Minibinder design against a Rhodosorus marinus SWIB domain-containing protein

Starting design: MEEKIKILSKMIKTIKRIILIVDNEIDRLEEEGSEEAKKKVKILEKILRILEKINRKLLMMWLLALWEKDEENQ

Target sequence: MNSVLSKVSRVASPAYSGHVRNLARGADKSGSAFYKTYELKPEMASFLGQSSMTSQAALKALYDYINANGLRSGKTITCDSKLKAISGKTEMTPPDVMKMMWQNLVR

Computed backbone of the complex, before any changes:
Amino acid sequence: MNSVLSKVSRVASPAYSGHVRNLARGADKSGSAFYKTYELKPEMASFLGQSSMTSQAALKALYDYINANGLRSGKTITCDSKLKAISGKTEMTPPDVMKMMWQNLVR
Amino acid sequence: MEEKIKILSKMIKTIKRIILIVDNEIDRLEEEGSEEAKKKVKILEKILRILEKINRKLLMMWLLALWEKDEENQ
């Protein structure tokens, strides 16, 4: 059970697979892409200022934006114009924020 | 609460790494293109979908824990 998942390396394959996919995923921040990243859909990418992120980083950035701009009251988030443009909603809850983030990842 | 957030973040980091490994292997097999590789890709894509579902659940739990912590600190 040393499955393809656990011991797969590209030792027998050319080091460059010919895909730009790894570059487009921002494989290179200081030299190693250790975690899966996703390209962000254009509106979300413009909003967060990055073209690709891990899902965790994207969610944290949205959470930090909501807090920094005073958009939450308890568990209710009042969307500003930027969040409304992305989510299509005037109000959100934390599950809605998660759903919006997830829907804006290119998977 | 702090410990829960740290544990969830560690689990999310682990899942993100595994997803990258699986995704890279799918890329390698798609480039190979043999019939054997196509069969393996189908299996790995099922595994990837499961991992993404787990990742999504962990992210939700982590977000809610962050939200709850901030409410306690108000």
């Amino acid at each position: 059970m040393n499955s393809v998942l656990s011991k797969v390396s590209r030792v027998a394959s050319p080091a460059y697979s010919g895909h730009v996919r790894n570059l487009a995923r921002g494989a290179d921040k200081s030299g190693s892409a250790f975690y899966k990243t996703y390209e962000l859909k254009p509106e979300m990418a413009s909003f967060l200022g990055q073209s690709s992120m891990t899902s965790q980083a994207a969610l944290k950035a949205l959470y930090d934006y909501i807090n920094a701009n005073g958009l939450r009251s308890g568990k209710t988030i009042t969307c500003d114009s930027k969040l409304k443009a992305i989510s299509g909603k005037t109000e959100m809850t934390p599950p809605d924020v998660m759903k919006m983030m997830w829907q804006n990842l290119v998977r | 609460m702090e410990e829960k957030i740290k544990i969830l973040s560690k689990m999310i980091k682990t899942i993100k790494r595994i997803i990258l490994i699986v995704d890279n292997e799918i890329d390698r097999l798609e480039e190979e293109g043999s019939e054997e590789a196509k069969k393996k890709v189908k299996i790995l894509e099922k595994i990837l979908r499961i991992l993404e579902k787990i990742n999504r659940k962990l992210l939700m739990m982590w977000l809610l824990a962050l939200w709850e912590k901030d409410e306690e600190n108000q």

The starting design was a 74-residue minibinder that met the target, a SWIB domain-containing protein from Rhodosorus marinus, with two helices. Helix 1 ran along the target's F34–K36 loop and reached target Q56. Helix 2 set binder L59, M60, W62, L63, L66 and W67 against a largely hydrophobic surface that included target L59, Y63, P94, M98 and W102.

All structures and binding outcomes here are predictions from modelled interfaces, not measurements. Each trial made one change to the parent, meaning the best design up to that point.

Trial 1. With N55L, the design was predicted to bind less well than the parent. The asparagine, on helix 2, had hydrogen-bonded to target S55, which the nonpolar leucine only grazed. Helix 1 also lost contacts, including the backbone hydrogen bond from binder K16 to target K36, so the cost may have extended beyond the site itself.

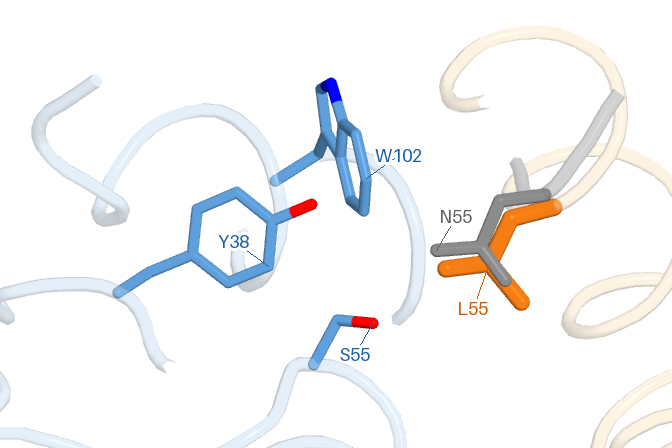
N55L near target Y38, S55 and W102, with the old side chain gray, the new one orange and target residues blue. Throughout, dashed lines are the polar contacts of just the one model drawn; a bond that most other predictions lack is treated as absent in the text.

Trial 2. L63I lowered predicted binding. In helix 2, the leucine had rested against target L59, Y63 and P94, and isoleucine kept all but P94. Branching closer to the backbone probably made it a poorer fit. Binder L64 gained contact with target P95, while binder E71 lost its salt bridge to target R72.

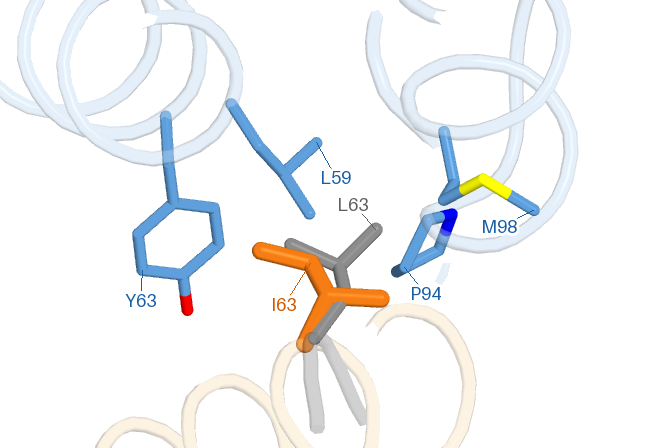
L63I with target L59, Y63, P94 and M98.

Trial 3. Against the target, the L59F variant was predicted to perform far worse than the parent. The helix 2 leucine had nestled among target S55, Q56, L59, M98 and W102. With phenylalanine, the binder could not be placed reliably, suggesting that this enclosed site did not suit a broad, rigid ring.

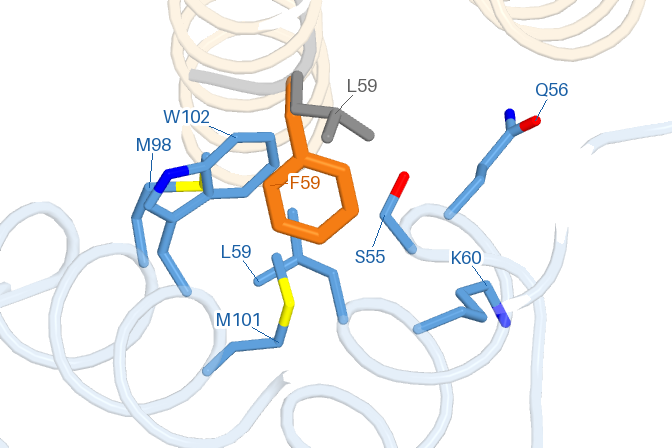
L59F laid onto the parent's pose, with target S55, Q56, L59, K60, M98, M101 and W102.

Trial 4. With R56K, the design matched the parent in predicted binding. Both side chains lay against target M98 and W102 from helix 2, probably because each offers a long aliphatic stem and a positive tip. The change was not carried forward.

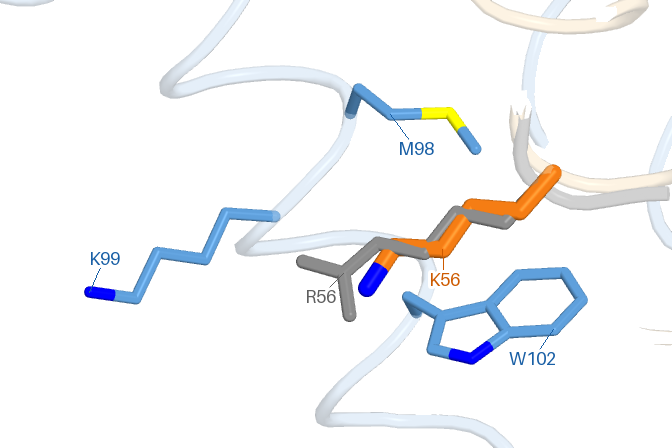
R56K with target M98, K99 and W102.

Trial 5. E31L left predicted binding about where it was. Neither glutamate nor leucine at this helix 1 position touched the target consistently, so the added hydrophobic surface apparently had no partner. The parent kept E31.

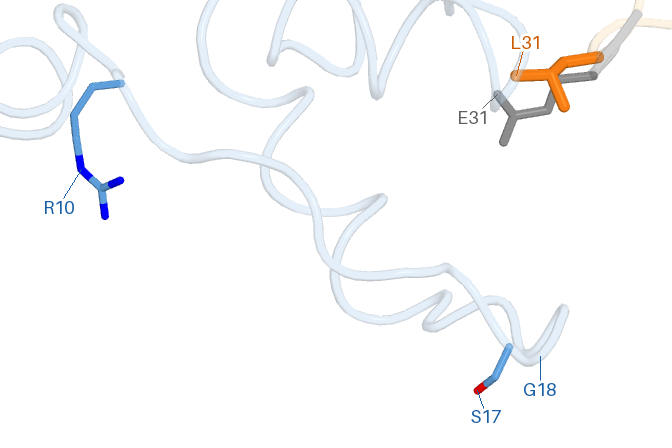
E31L with target R10, S17 and G18.

Trial 6. The I12L variant was predicted to bind better than the parent, and it became the new parent. Both residues leaned on target Q56 from helix 1, and binder S9 lost its hydrogen bond to that glutamine, so the contacts did not explain the gain. Leucine's greater preference for helices may have helped.

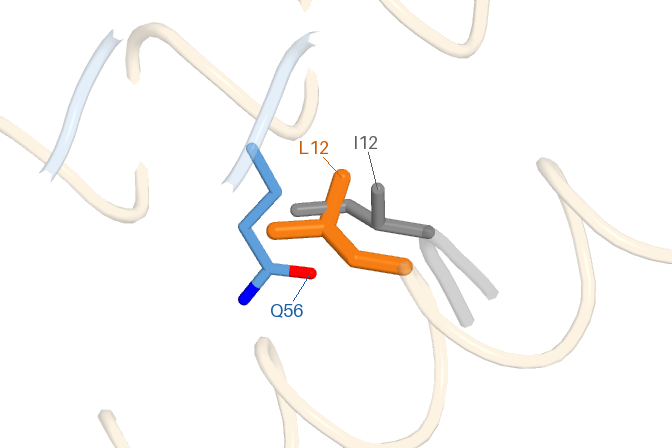
I12L beside target Q56.

Trial 7. With I18K, the design was expected to bind about as well as the parent, and it was set aside. This helix 1 position had no lasting contact with the target in either form. Binder R56 left target M98 and came near the like-charged target R107, at no evident cost.

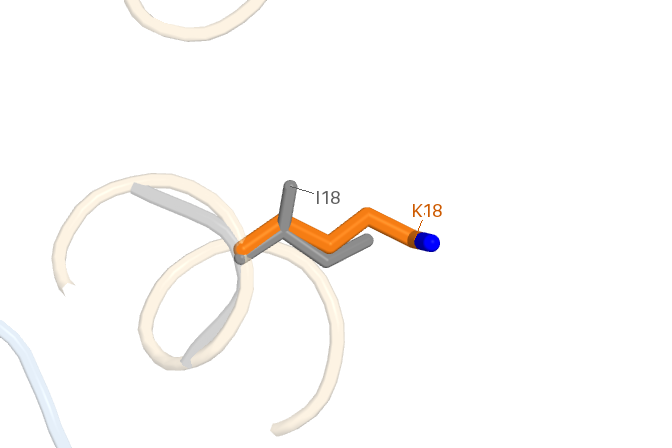
I18K with the parent laid onto the new pose and no target residue close enough to draw.

Trial 8. L63A sent predicted binding sharply down, and the model found no dependable placement for the binder. Alanine's methyl group presumably could not fill the space leucine had occupied against target L59, Y63 and P94. Together with L63I, this suggested that the site needed both leucine's bulk and its shape.

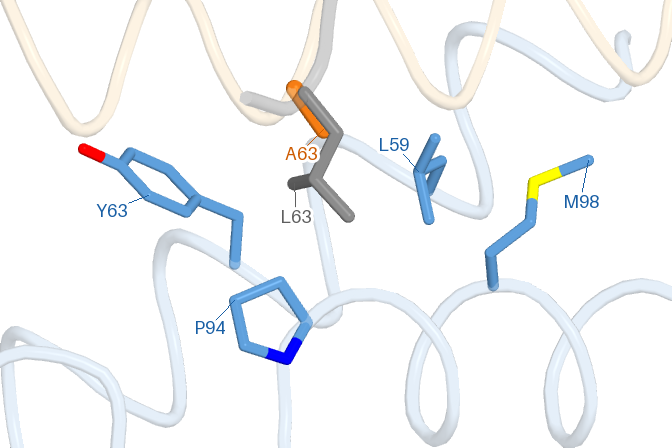
L63A laid onto the parent's pose, with target L59, Y63, P94 and M98.

Trial 9. In the prediction, the L64M variant performed on par with the parent and was not kept. Methionine preserved the helix 2 contact with target P94, which seemed to accept either nonpolar side chain here. Binder W67 lost a backbone hydrogen bond to target R72 without apparent penalty.

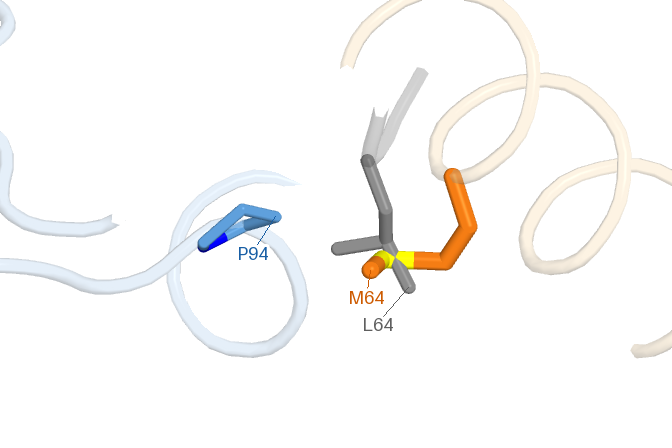
L64M beside target P94.

Trial 10. With N55S, the design fell far behind the parent in predicted binding. The shorter serine lost the hydrogen bond to target S55 and found no regular partner. Binder E71 gained contact with target K75, but binder L12 left target Q56, and binder K16 lost target T54 and its backbone bond to target K36. Both replacements for N55 thus disturbed helix 1, hinting that asparagine helped seat the binder as a whole.

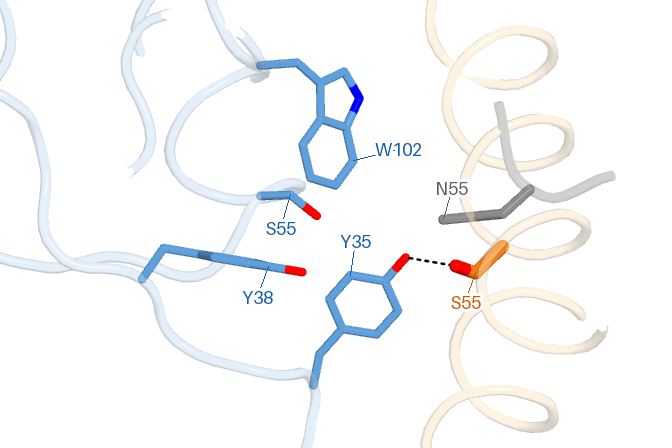
N55S with target Y35, Y38, S55 and W102.

Trial 11. E71R made little difference to predicted binding and was not adopted. The glutamate, late in helix 2, had formed a salt bridge with target R72, which the arginine merely brushed. Binder L66 also lost target K60, and binder W67 lost its hydrogen bond to the backbone of target G74. The salt bridge probably added little at this edge of the interface.

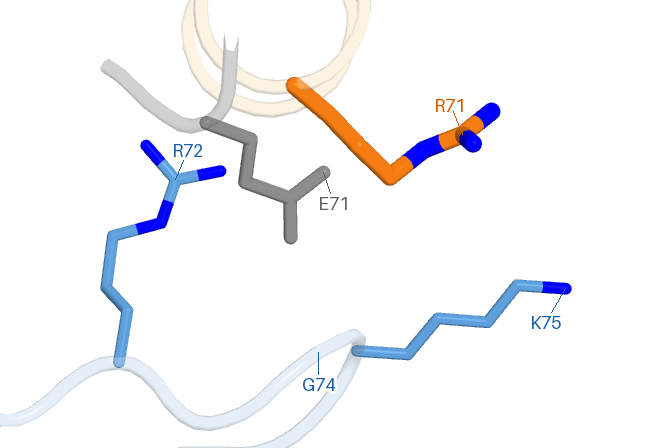
E71R with target R72, G74 and K75.

Trial 12. The R17K variant was modelled as a weaker binder than the parent. From helix 1, arginine had lain against target F34 and Y35 and hydrogen-bonded to the F34 backbone. Lysine kept only Y35. The longer reach and flat guanidinium group of arginine probably mattered more than charge alone.

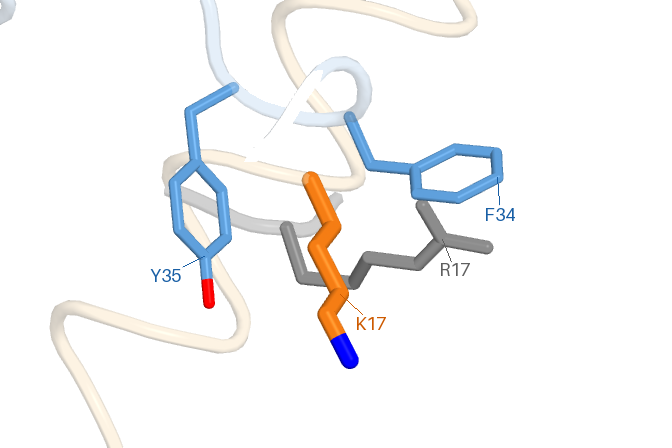
R17K with target F34 and Y35.

Trial 13. With L59I, the design was predicted to bind far less well than the parent, and its position on the target became uncertain. Isoleucine has the same size as leucine, so with both it and phenylalanine faring badly, the pocket among target S55, Q56, L59, M98 and W102 appeared to select for shape.

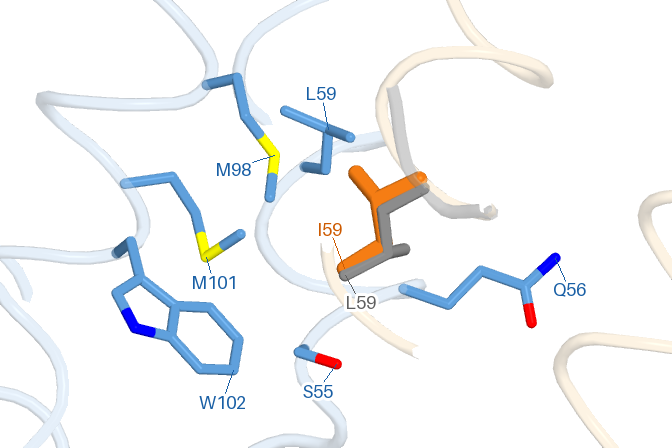
L59I laid onto the parent's pose, with target S55, Q56, L59, M98, M101 and W102.

Trial 14. E52D held predicted binding level and was not carried forward. The shorter acid traded a hydrogen bond from helix 2 to target Y38 for a salt bridge with target R107, possibly an even exchange. Binder E71 gained target G74, binder R56 lost target M98, and binder N55 lost its hydrogen bond to target S55. That last bond alone was therefore unlikely to explain the results at position 55.

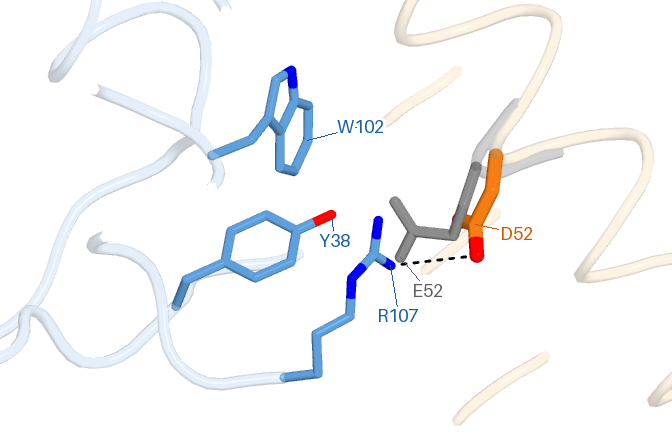
E52D with target Y38, W102 and R107.

Trial 15. Against the target, the K16S variant was predicted to outperform the parent, and it took over that role. The helix 1 lysine had touched target Y35 and T54 and hydrogen-bonded to target Q56. Serine gave up T54 and Q56, kept Y35 and the backbone-to-backbone bond with target K36, and added a side-chain hydrogen bond to the K36 backbone. A short hydroxyl probably suited this close approach to the loop. Binder S9 regained its bond to target Q56, while binder D27 lost a salt bridge to target R21 and binder W67 a backbone bond to target R72.

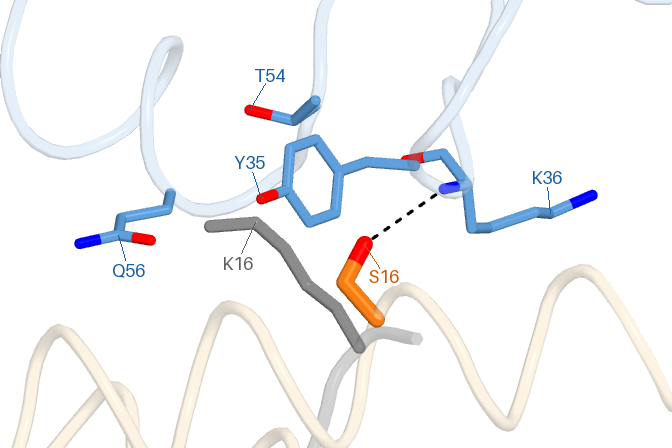
K16S with target Y35, K36, T54 and Q56.

Trial 16. With W62E, the design roughly equalled the parent in predicted binding and was not kept. The helix 2 tryptophan had covered target Q56, L59 and K60, whereas glutamate simply hydrogen-bonded to Q56. The polar character of Q56 and K60 may explain why the large ring was dispensable.

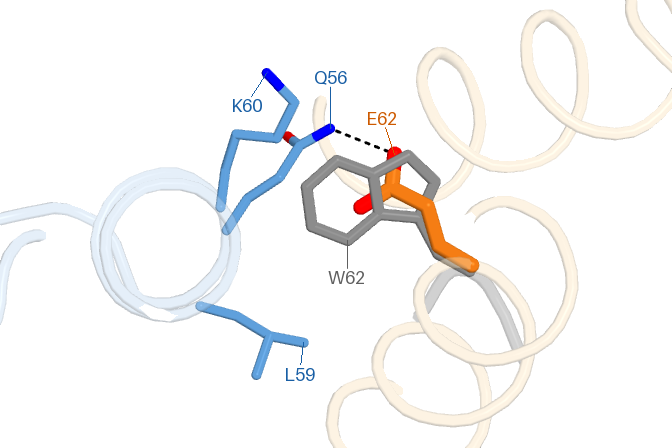
W62E with target Q56, L59 and K60.

Trial 17. L20F left predicted binding essentially unchanged, and the parent kept its leucine. On helix 1, phenylalanine still lay against target F34, Y35 and K36 but lost target K29, while binder W67 lost target K75. The loop seemed to have room for a ring without rewarding it.

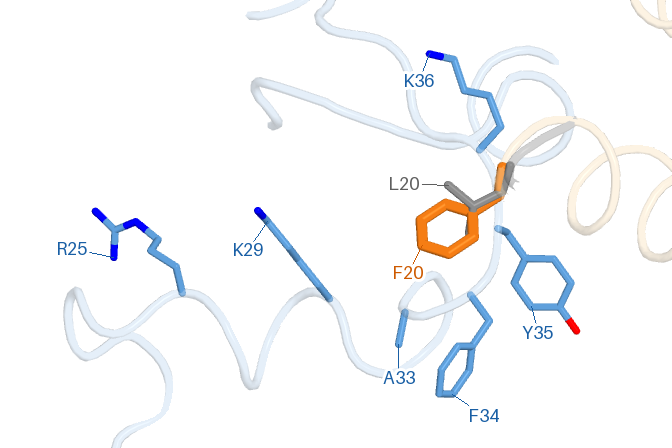
L20F with target R25, K29, A33, F34, Y35 and K36.

The best design overall carried I12L and K16S. It was predicted to bind far better than the starting design, with a confidently modelled interface.

Final design: MEEKIKILSKMLKTISRIILIVDNEIDRLEEEGSEEAKKKVKILEKILRILEKINRKLLMMWLLALWEKDEENQ

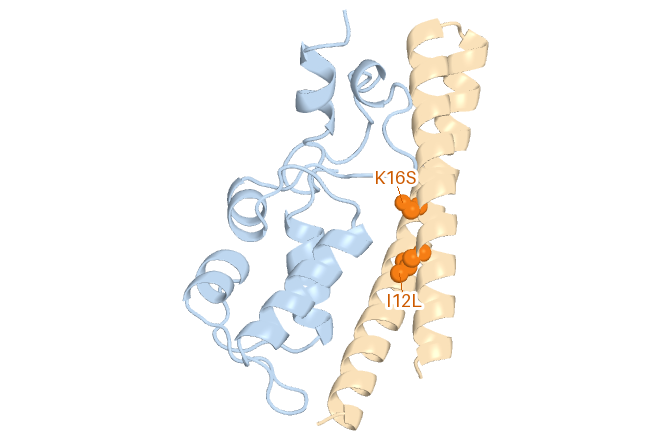
The final complex, with the target pale blue, the binder pale orange and the side chains that differ from the start as orange spheres.

On helix 2, the predictions favored leucine at binder position 59, in the pocket by target L59, M98 and W102, and at position 63, against target L59, Y63 and P94. They argued against isoleucine at either, phenylalanine at 59 and alanine at 63. Asparagine was preferred to leucine or serine at binder position 55, although the final model showed no consistent contact there. Binder M60, L66, W67 and D70 also met the target but were never varied.

On helix 1, the predictions favored side chains that hydrogen-bond to the backbone of the target's F34–K36 loop: a small serine at binder position 16 and arginine at 17, with lysine the poorer choice at both. Leucine was preferred to isoleucine at position 12, beside target Q56. Binder positions 20, 52, 56, 62, 64 and 71 each tolerated the one alternative tried, as did 18 and 31 outside the interface. Overall, the modelled target wanted closely fitting leucines against its helices and well-placed hydrogen bonds along its loop, and it gave no reward for the extra bulk tried.